Tuning a nanobody against an Ig-like domain-containing protein

The starting design is a nanobody modelled against the strands and neighbouring loops of an Ig-like domain-containing protein, with all three CDRs and part of the framework in contact.

Target: MAKTAKQRKRSMAGFVGANGGTPLAPENSAAPEVTGTAQVGEELTASAGTWTGRPAPSLSYQWNRDGEPISGATANTYEPIEDDVGSPLTVTVTAANWSGTAAETSDPTANVAAAA

Starting nanobody: QVQLVESGGGLVQPGGSLRLSCAASGSTFYLLASGWYRQAPGKQRELVAHILTNGIAFYADSVKGRFTISRDNAKNTVYLQMNSLKPEDTAVYYCNELYYRILNVGSGRYEITDSWGQGTQVTVSS

The predicted pose of the binder on its target:
């Protein structure tokens, strides 16, 4: 499966941060990862990956079924359901601070298996 | 190729209020983060506010307590409520949306990128 990802970084020319130093928009240096068993009823956990930025960014999550966002699946954990069976899952982590935003998507899980 | 349409700008007296809207449209995408920037004549564009899909918001110090960013995820629309407007708030306001877009259904190809609106003028009268 070929995967092409583009992540856009923004910098704010001329902005002066309240906590000293040059503000830096978020940047990903290690991708998010999903751990756990891709199976109905088994909880998956997203690690956020590694993010730089000044100030340190806040993170948000979105789980995706075969690339499509799963409505309401915004925690750092997700328990697959029957609709997920046969699809791989990913999580997109969005990082934000007052200097900008960036996002990164995990590698996919195995296709979700049915409940045991 | 997400298109953004801003609205809600105009002329208002000091102390007044305006609500800006930015509606996103396009093929197969979802918004990750939304923001409002502004550019006054002779100045560089600056961040005003941005908001994550989970509701976490950030504000420039100059607008804290006066401006509120919000979003309606069902409508793919972000809003900026601007209260207690001052002459120094006069600028062209631009929305920016970071989004995830599926390039090829079935291939797993996607992009994460952003789009800018055309800008809407806010003039706080003298």
């Amino acid at each position: 499966m070929a995967k092409t990802a583009k992540q856009r970084k923004r910098s704010m020319a001329g902005f002066v941060g309240a906590n000293g130093g040059t503000p830096l928009a978020p940047e990903n240096s290690a991708a998010p990862e999903v751990t756990g068993t891709a199976q109905v009823g088994e909880e998956l956990t997203a690690s956020a990956g590694t993010w730089t930025g000044r100030p340190a960014p806040s993170l948000s999550y979105q789980w995706n079924r075969d690339g499509e966002p799963i409505s309401g699946a915004t925690a750092n954990t997700y328990e697959p359901i029957e609709d997920d069976v046969g699809s791989p899952l990913t999580v997109t982590v969005t990082a934000a601070n007052w200097s900008g935003t960036a996002a990164e998507t995990s590698d996919p899980t195995a296709n979700v298996a049915a409940a045991a | 190729q997400v298109q953004l349409v801003e609205s809600g700008g105009g002329l208002v007296q000091p102390g007044g209020s305006l609500r800006l809207s930015c509606a996103a449209s396009g093929s197969t995408f979802y918004l990750l983060a939304s923001g409002w920037y502004r550019q006054a004549p002779g100045k560089q564009r600056e961040l005003v506010a941005h908001i994550l899909t989970n509701g976490i918001a950030f504000y420039a110090d100059s607008v804290k307590g006066r401006f509120t960013i919000s979003r309606d995820n069902a409508k793919n629309t972000v809003y900026l409520q601007m209260n207690s407007l001052k002459p120094e708030d006069t600028a062209v306001y631009y929305c920016n949306e970071l989004y995830y877009r599926i390039l090829n259904v079935g291939s797993g190809r996607y992009e994460i990128t952003d789009s800018w609106g055309q800008g809407t003028q806010v003039t706080v009268s003298s």

All structures and binding effects here are computed, not measured. Numbering runs sequentially along each chain and follows no antibody scheme.

CDR1 lies over the target's Q62, P69, T92, T94 and T101. CDR2 covers target S58, S60 and the stretch around W98, while CDR3 reaches from the target's basic N-terminal segment to its G67 and E68. Each mutant is made from the best design so far, the working design, and compared with it. Mutations are always in the nanobody.

D114W replaces a CDR3 aspartate that forms a salt bridge with target R8. Predicted affinity decreases, and the model cannot place the nanobody reliably. Tryptophan can stack against arginine but cannot balance its charge, so the missing salt bridge is a likely cause.

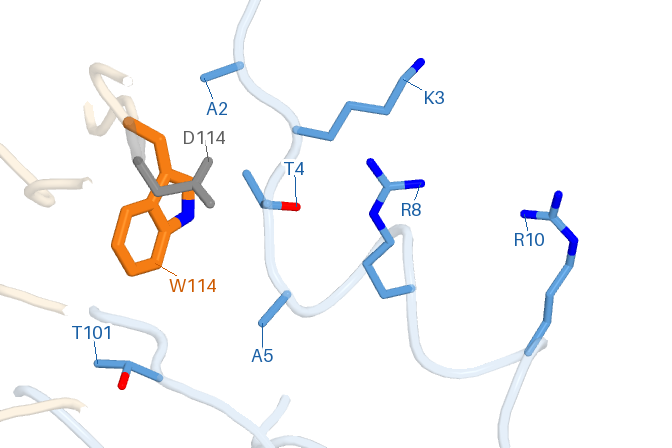
D114W near target R8 and R10, with the old side chain gray, the new one orange and target residues blue. Each close-up shows one of several predicted models, with close polar atoms joined by dashes; a bond that most other predictions lack is treated as absent in the text.

L32F and L98F enlarge two leucines: L32 in CDR1 rests on target T92 and T94, and L98 in CDR3 on target T101 and A102. The pair is disfavored by the calculation, and no dependable binding mode emerges. Rings may be too bulky against these strands, though either mutation could be responsible.

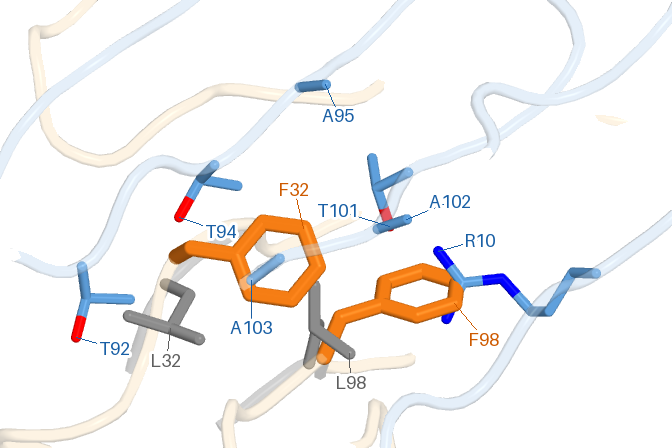
L32F and L98F laid onto the earlier pose, by target T92, T94, T101 and A102.

N54Q lengthens a CDR2 amide that sits against target S60. Predicted affinity is essentially unchanged, and N54 stays. The glutamine hydrogen-bonds to S60, but the nanobody shifts and loses contacts with target Q62, M12 and S58, which may cancel the gain.

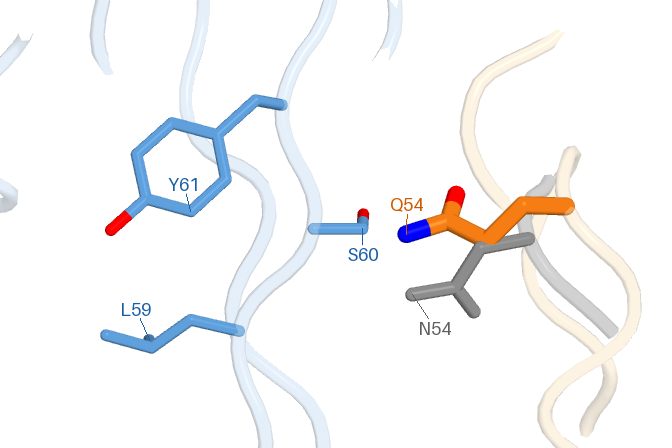
N54Q beside target L59, S60 and Y61.

L32G removes the side chain lying on target T92 and T94, while H50P replaces a CDR2 histidine that hydrogen-bonds to the target's N97 backbone and touches its W98, G100 and T101. This mutant is a poorer predicted binder, with an uncertain placement. Lost packing could explain that, as could a backbone loosened by glycine or strained by proline.

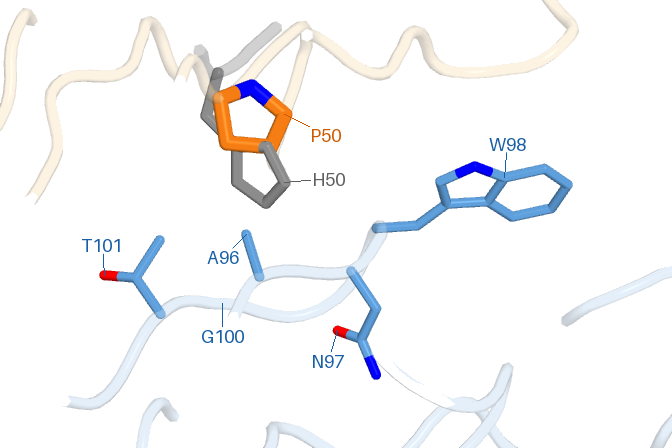
H50P near target N97, W98, G100 and T101.

L52Y changes a CDR2 leucine nestled among target S58, S60, T94 and A96, and Y100W changes a CDR3 tyrosine against target G67. Predicted affinity decreases sharply, leaving no trustworthy complex to inspect. Crowding by either larger side chain is plausible.

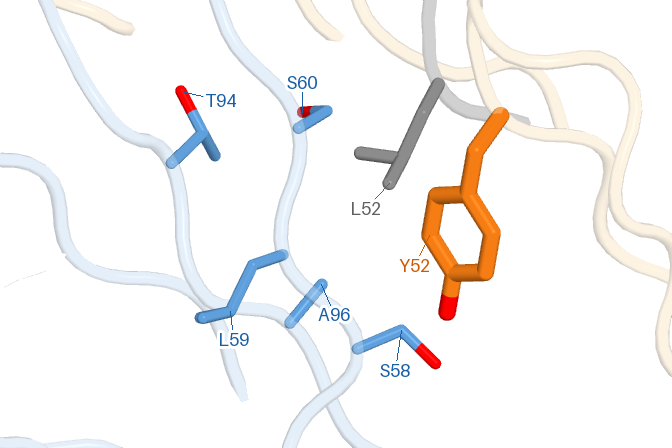
L52Y among target S58, S60, T94 and A96.

Y110L trims a CDR3 residue that contacts target K3, A5 and T105. The calculation strongly favors it, and it becomes the working design. The leucine meets target G67 and T105 in a shifted pose, where the nanobody's Y100 hydrogen-bonds to target N64 and its Y30 reaches target E68, although some CDR2 packing is lost. The smaller side chain probably lets CDR3 settle differently, so the benefit may lie largely with its neighbours.

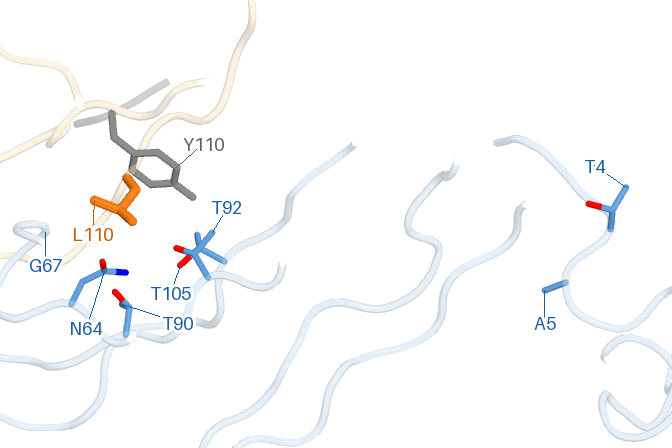
Y110L with target A5, N64, G67 and T105.

G106V alters a CDR3 glycine whose backbone hydrogen-bonds to target D66. The result is a poorer predicted binder, so glycine stays. Valine finds no lasting contact, the nanobody's G108 also loses its backbone bond to D66, and its R109 leaves target P108. The loop may need a conformation that a branched residue adopts poorly.

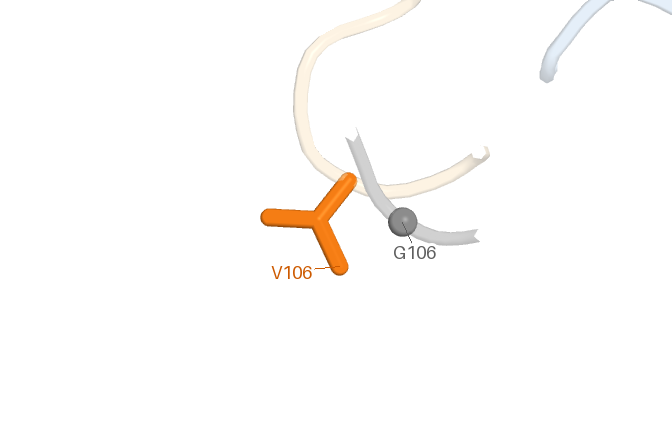
G106V with the old binder laid onto the new pose and no target residue near enough to draw.

F29L and A33E both fall in CDR1, where F29 has no stable target contact and A33 touches target T101. Predicted affinity increases, and both are carried forward. The pose shifts again: L29 lies on target P69, and E33 forms a salt bridge with target R10 and a hydrogen bond to T101. The nanobody's Y37 also bonds to R10. Charge pairing is an attractive explanation, but the leucine may contribute too.

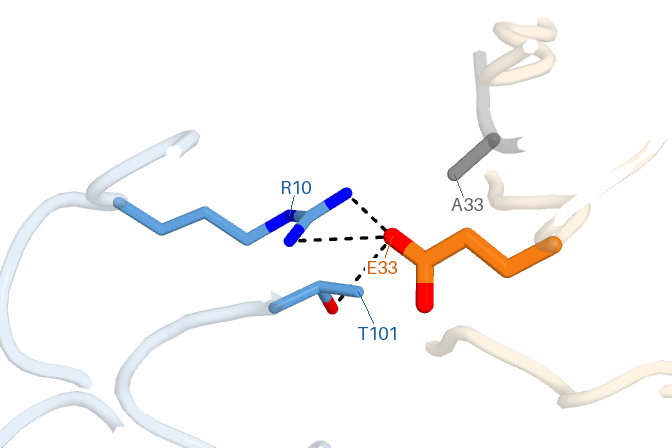
A33E beside target R10 and T101.

Y100F removes the hydroxyl from a tyrosine that hydrogen-bonds to target N64 and leans on it and T92; L110F puts a ring where leucine touches target A103 and E104. The calculation disfavors the pair. F100 now meets target T92, A103 and T105, and F110 meets target A5, K6 and E104. The lost N64 bond, renewed bulk at 110, or both could be the cost.

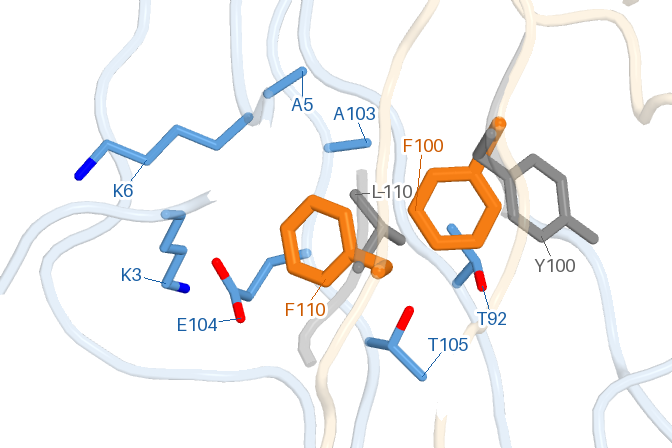
Y100F and L110F with target A5, K6, T92, A103, E104 and T105.

Y100E, made alone, exchanges the same tyrosine on target N64 and T92 for an acid. Predicted affinity decreases greatly, and no convincing pose remains. Glutamate lacks the ring's packing surface and may be repelled by the target's nearby D66 and E68.

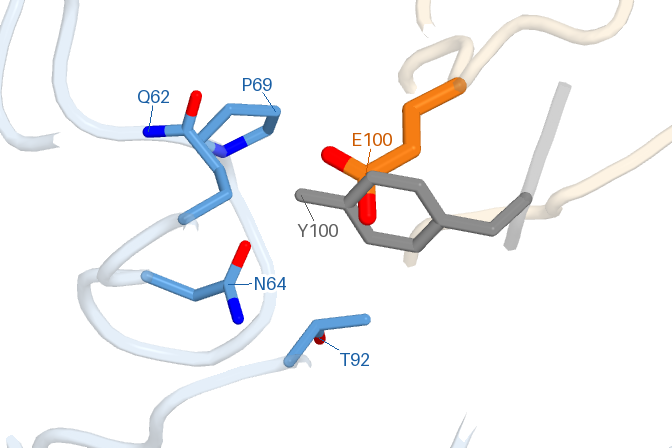
Y100E laid onto the earlier pose, near target Q62, N64, P69 and T92.

L32E replaces the leucine now on target T94 and A103, and Y59D replaces a CDR2 tyrosine that only grazes target W98. This is a much poorer predicted binder, without a reliable docking geometry. Burying an unpaired charge at 32 is a reasonable suspect, although Y59D cannot be excluded.

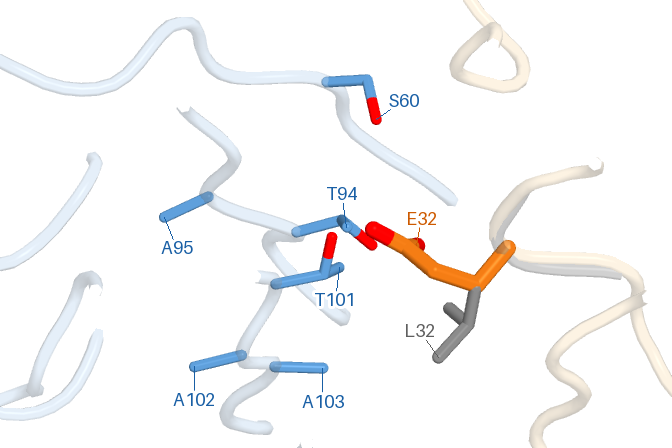
L32E laid onto the earlier pose, near target T94, T101 and A103.

L98E changes a leucine touching target R8 and T101, while L110Y restores tyrosine in place of the leucine on target A103 and E104. The mutant is strongly disfavored by the calculation. E98 contacts target K9 instead, Y110 only skims the surface, and the nanobody's Y100 loses its packing on target N64. Undoing Y110L probably explains at least part of the drop, and the new acid finds no salt bridge despite its basic surroundings.

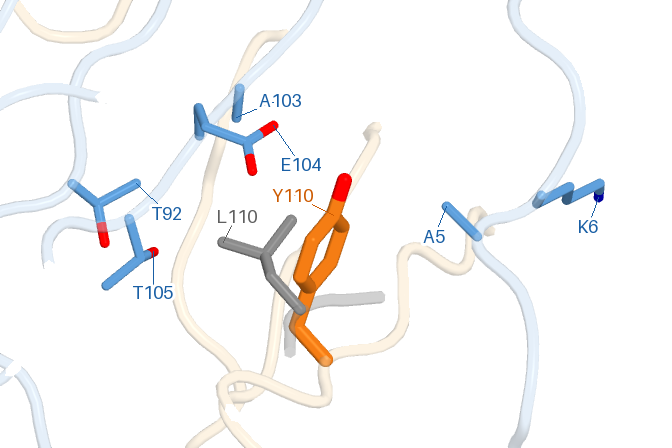
L110Y near target A5, K6, A103 and E104.

Y30L alters a CDR1 tyrosine on target P69, and D114F replaces the aspartate paired with target R8. There is a large decrease in predicted affinity. L30 keeps P69 and adds target Q62, whereas F114 lies against R8 with no salt bridge. Together with D114W, this points to the lost charge, without clearing Y30L.

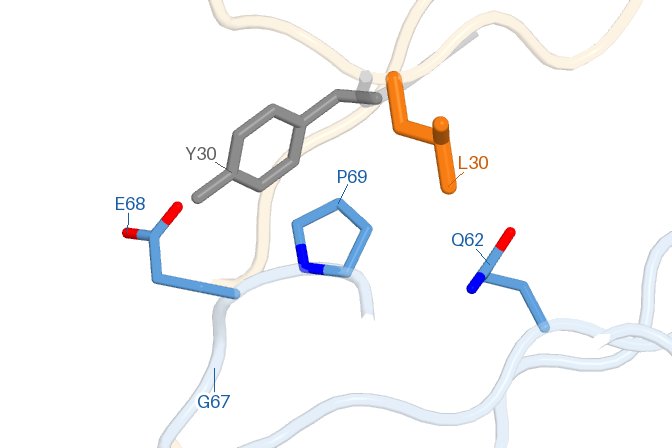
Y30L beside target Q62, E68 and P69.

S107N changes a CDR3 serine that just brushes target K3. The calculation is indifferent, and serine stays. Asparagine makes only glancing contact with target A2, K3 and D107, and the nanobody's V105 loses target P108. The position seems too peripheral for this polar swap to matter.

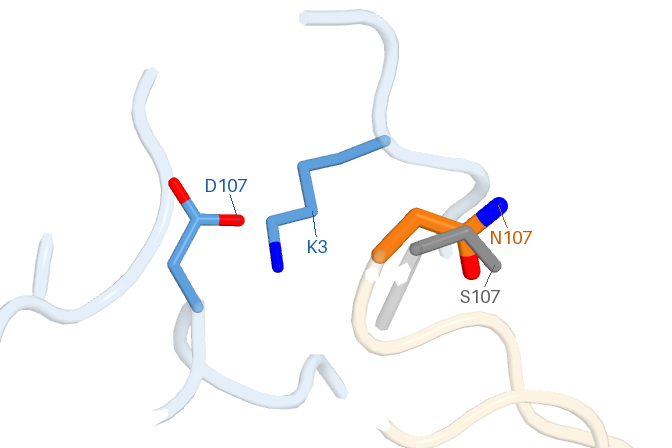
S107N near target K3 and D107.

T53I in CDR2 and N96W in CDR3 replace residues now in marginal contact with target S60 and R10, respectively. The mutant is a better predicted binder and becomes the working design. Both new side chains still touch only lightly, I53 around target S60 to Q62 and T74, and W96 at R10. Elsewhere, the nanobody's L52, F58 and Y100 gain packing on target S60, S58 and Q62, respectively, while its Y37 and H50 lose hydrogen bonds. The contacts do not clearly explain the gain or assign it to either mutation.

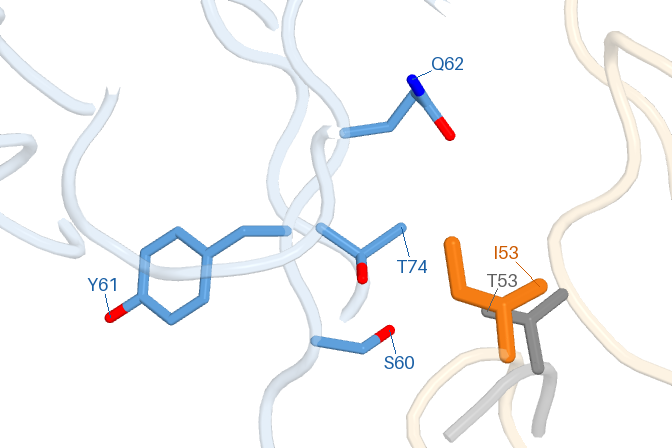
T53I near target S60, Y61, Q62 and T74.

N54E replaces an asparagine that now hydrogen-bonds to the target's L59 backbone and rests on its S60; S107K replaces the serine at the fringe of target D107. Predicted affinity decreases, and neither is kept. E54 retains S60 but loses the backbone bond, and K107 finds no consistent partner. Unlike asparagine and glutamine, a charged glutamate side chain cannot donate a hydrogen bond, which may be the reason.

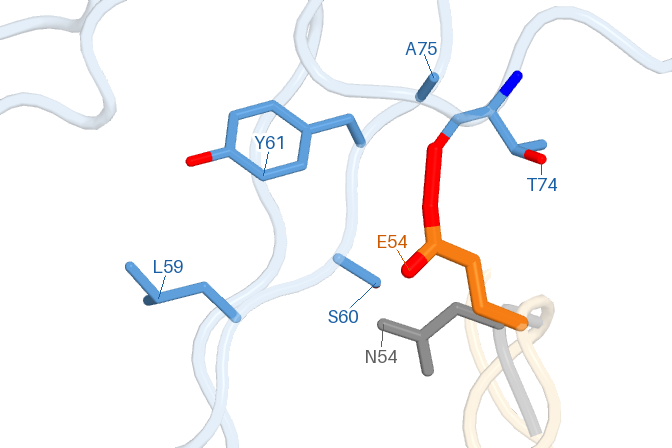
N54E beside target L59, S60, Y61 and T74.

The best design overall carries F29L, A33E, T53I, N96W and Y110L. It is a far better predicted binder than the start, and its interface is modelled with confidence.

Final nanobody: QVQLVESGGGLVQPGGSLRLSCAASGSTLYLLESGWYRQAPGKQRELVAHILINGIAFYADSVKGRFTISRDNAKNTVYLQMNSLKPEDTAVYYCWELYYRILNVGSGRLEITDSWGQGTQVTVSS

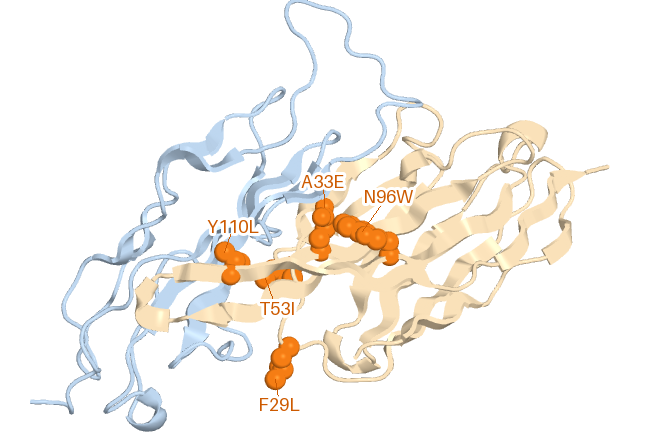
The final complex, target pale blue and nanobody pale orange, with side chains that differ from the start as orange spheres.

Against this target, the predictions favor acids placed where they pair with arginines: the nanobody's E33 with target R10, and its D114 with target R8. They favor tyrosine at nanobody position 100, packing against and hydrogen-bonding to target N64, and an amide at 54, beside target L59 and S60. Leucine suits nanobody positions 32, 52, 98 and 110, facing strands rich in threonine, serine and alanine, although only 110 is tested alone. In the final model, the nanobody's L47, H50, F58 and A60 gather around target W98, its L29 and Y30 cover target P69, and its I112 makes backbone hydrogen bonds to the target's N-terminal segment. Its I53 and W96 are favored as a pair, for unclear reasons. The calculations argue against aromatic bulk in place of the four leucines, acids at packing positions 32, 98 and 100, valine in place of G106, and loss of the charge at 114.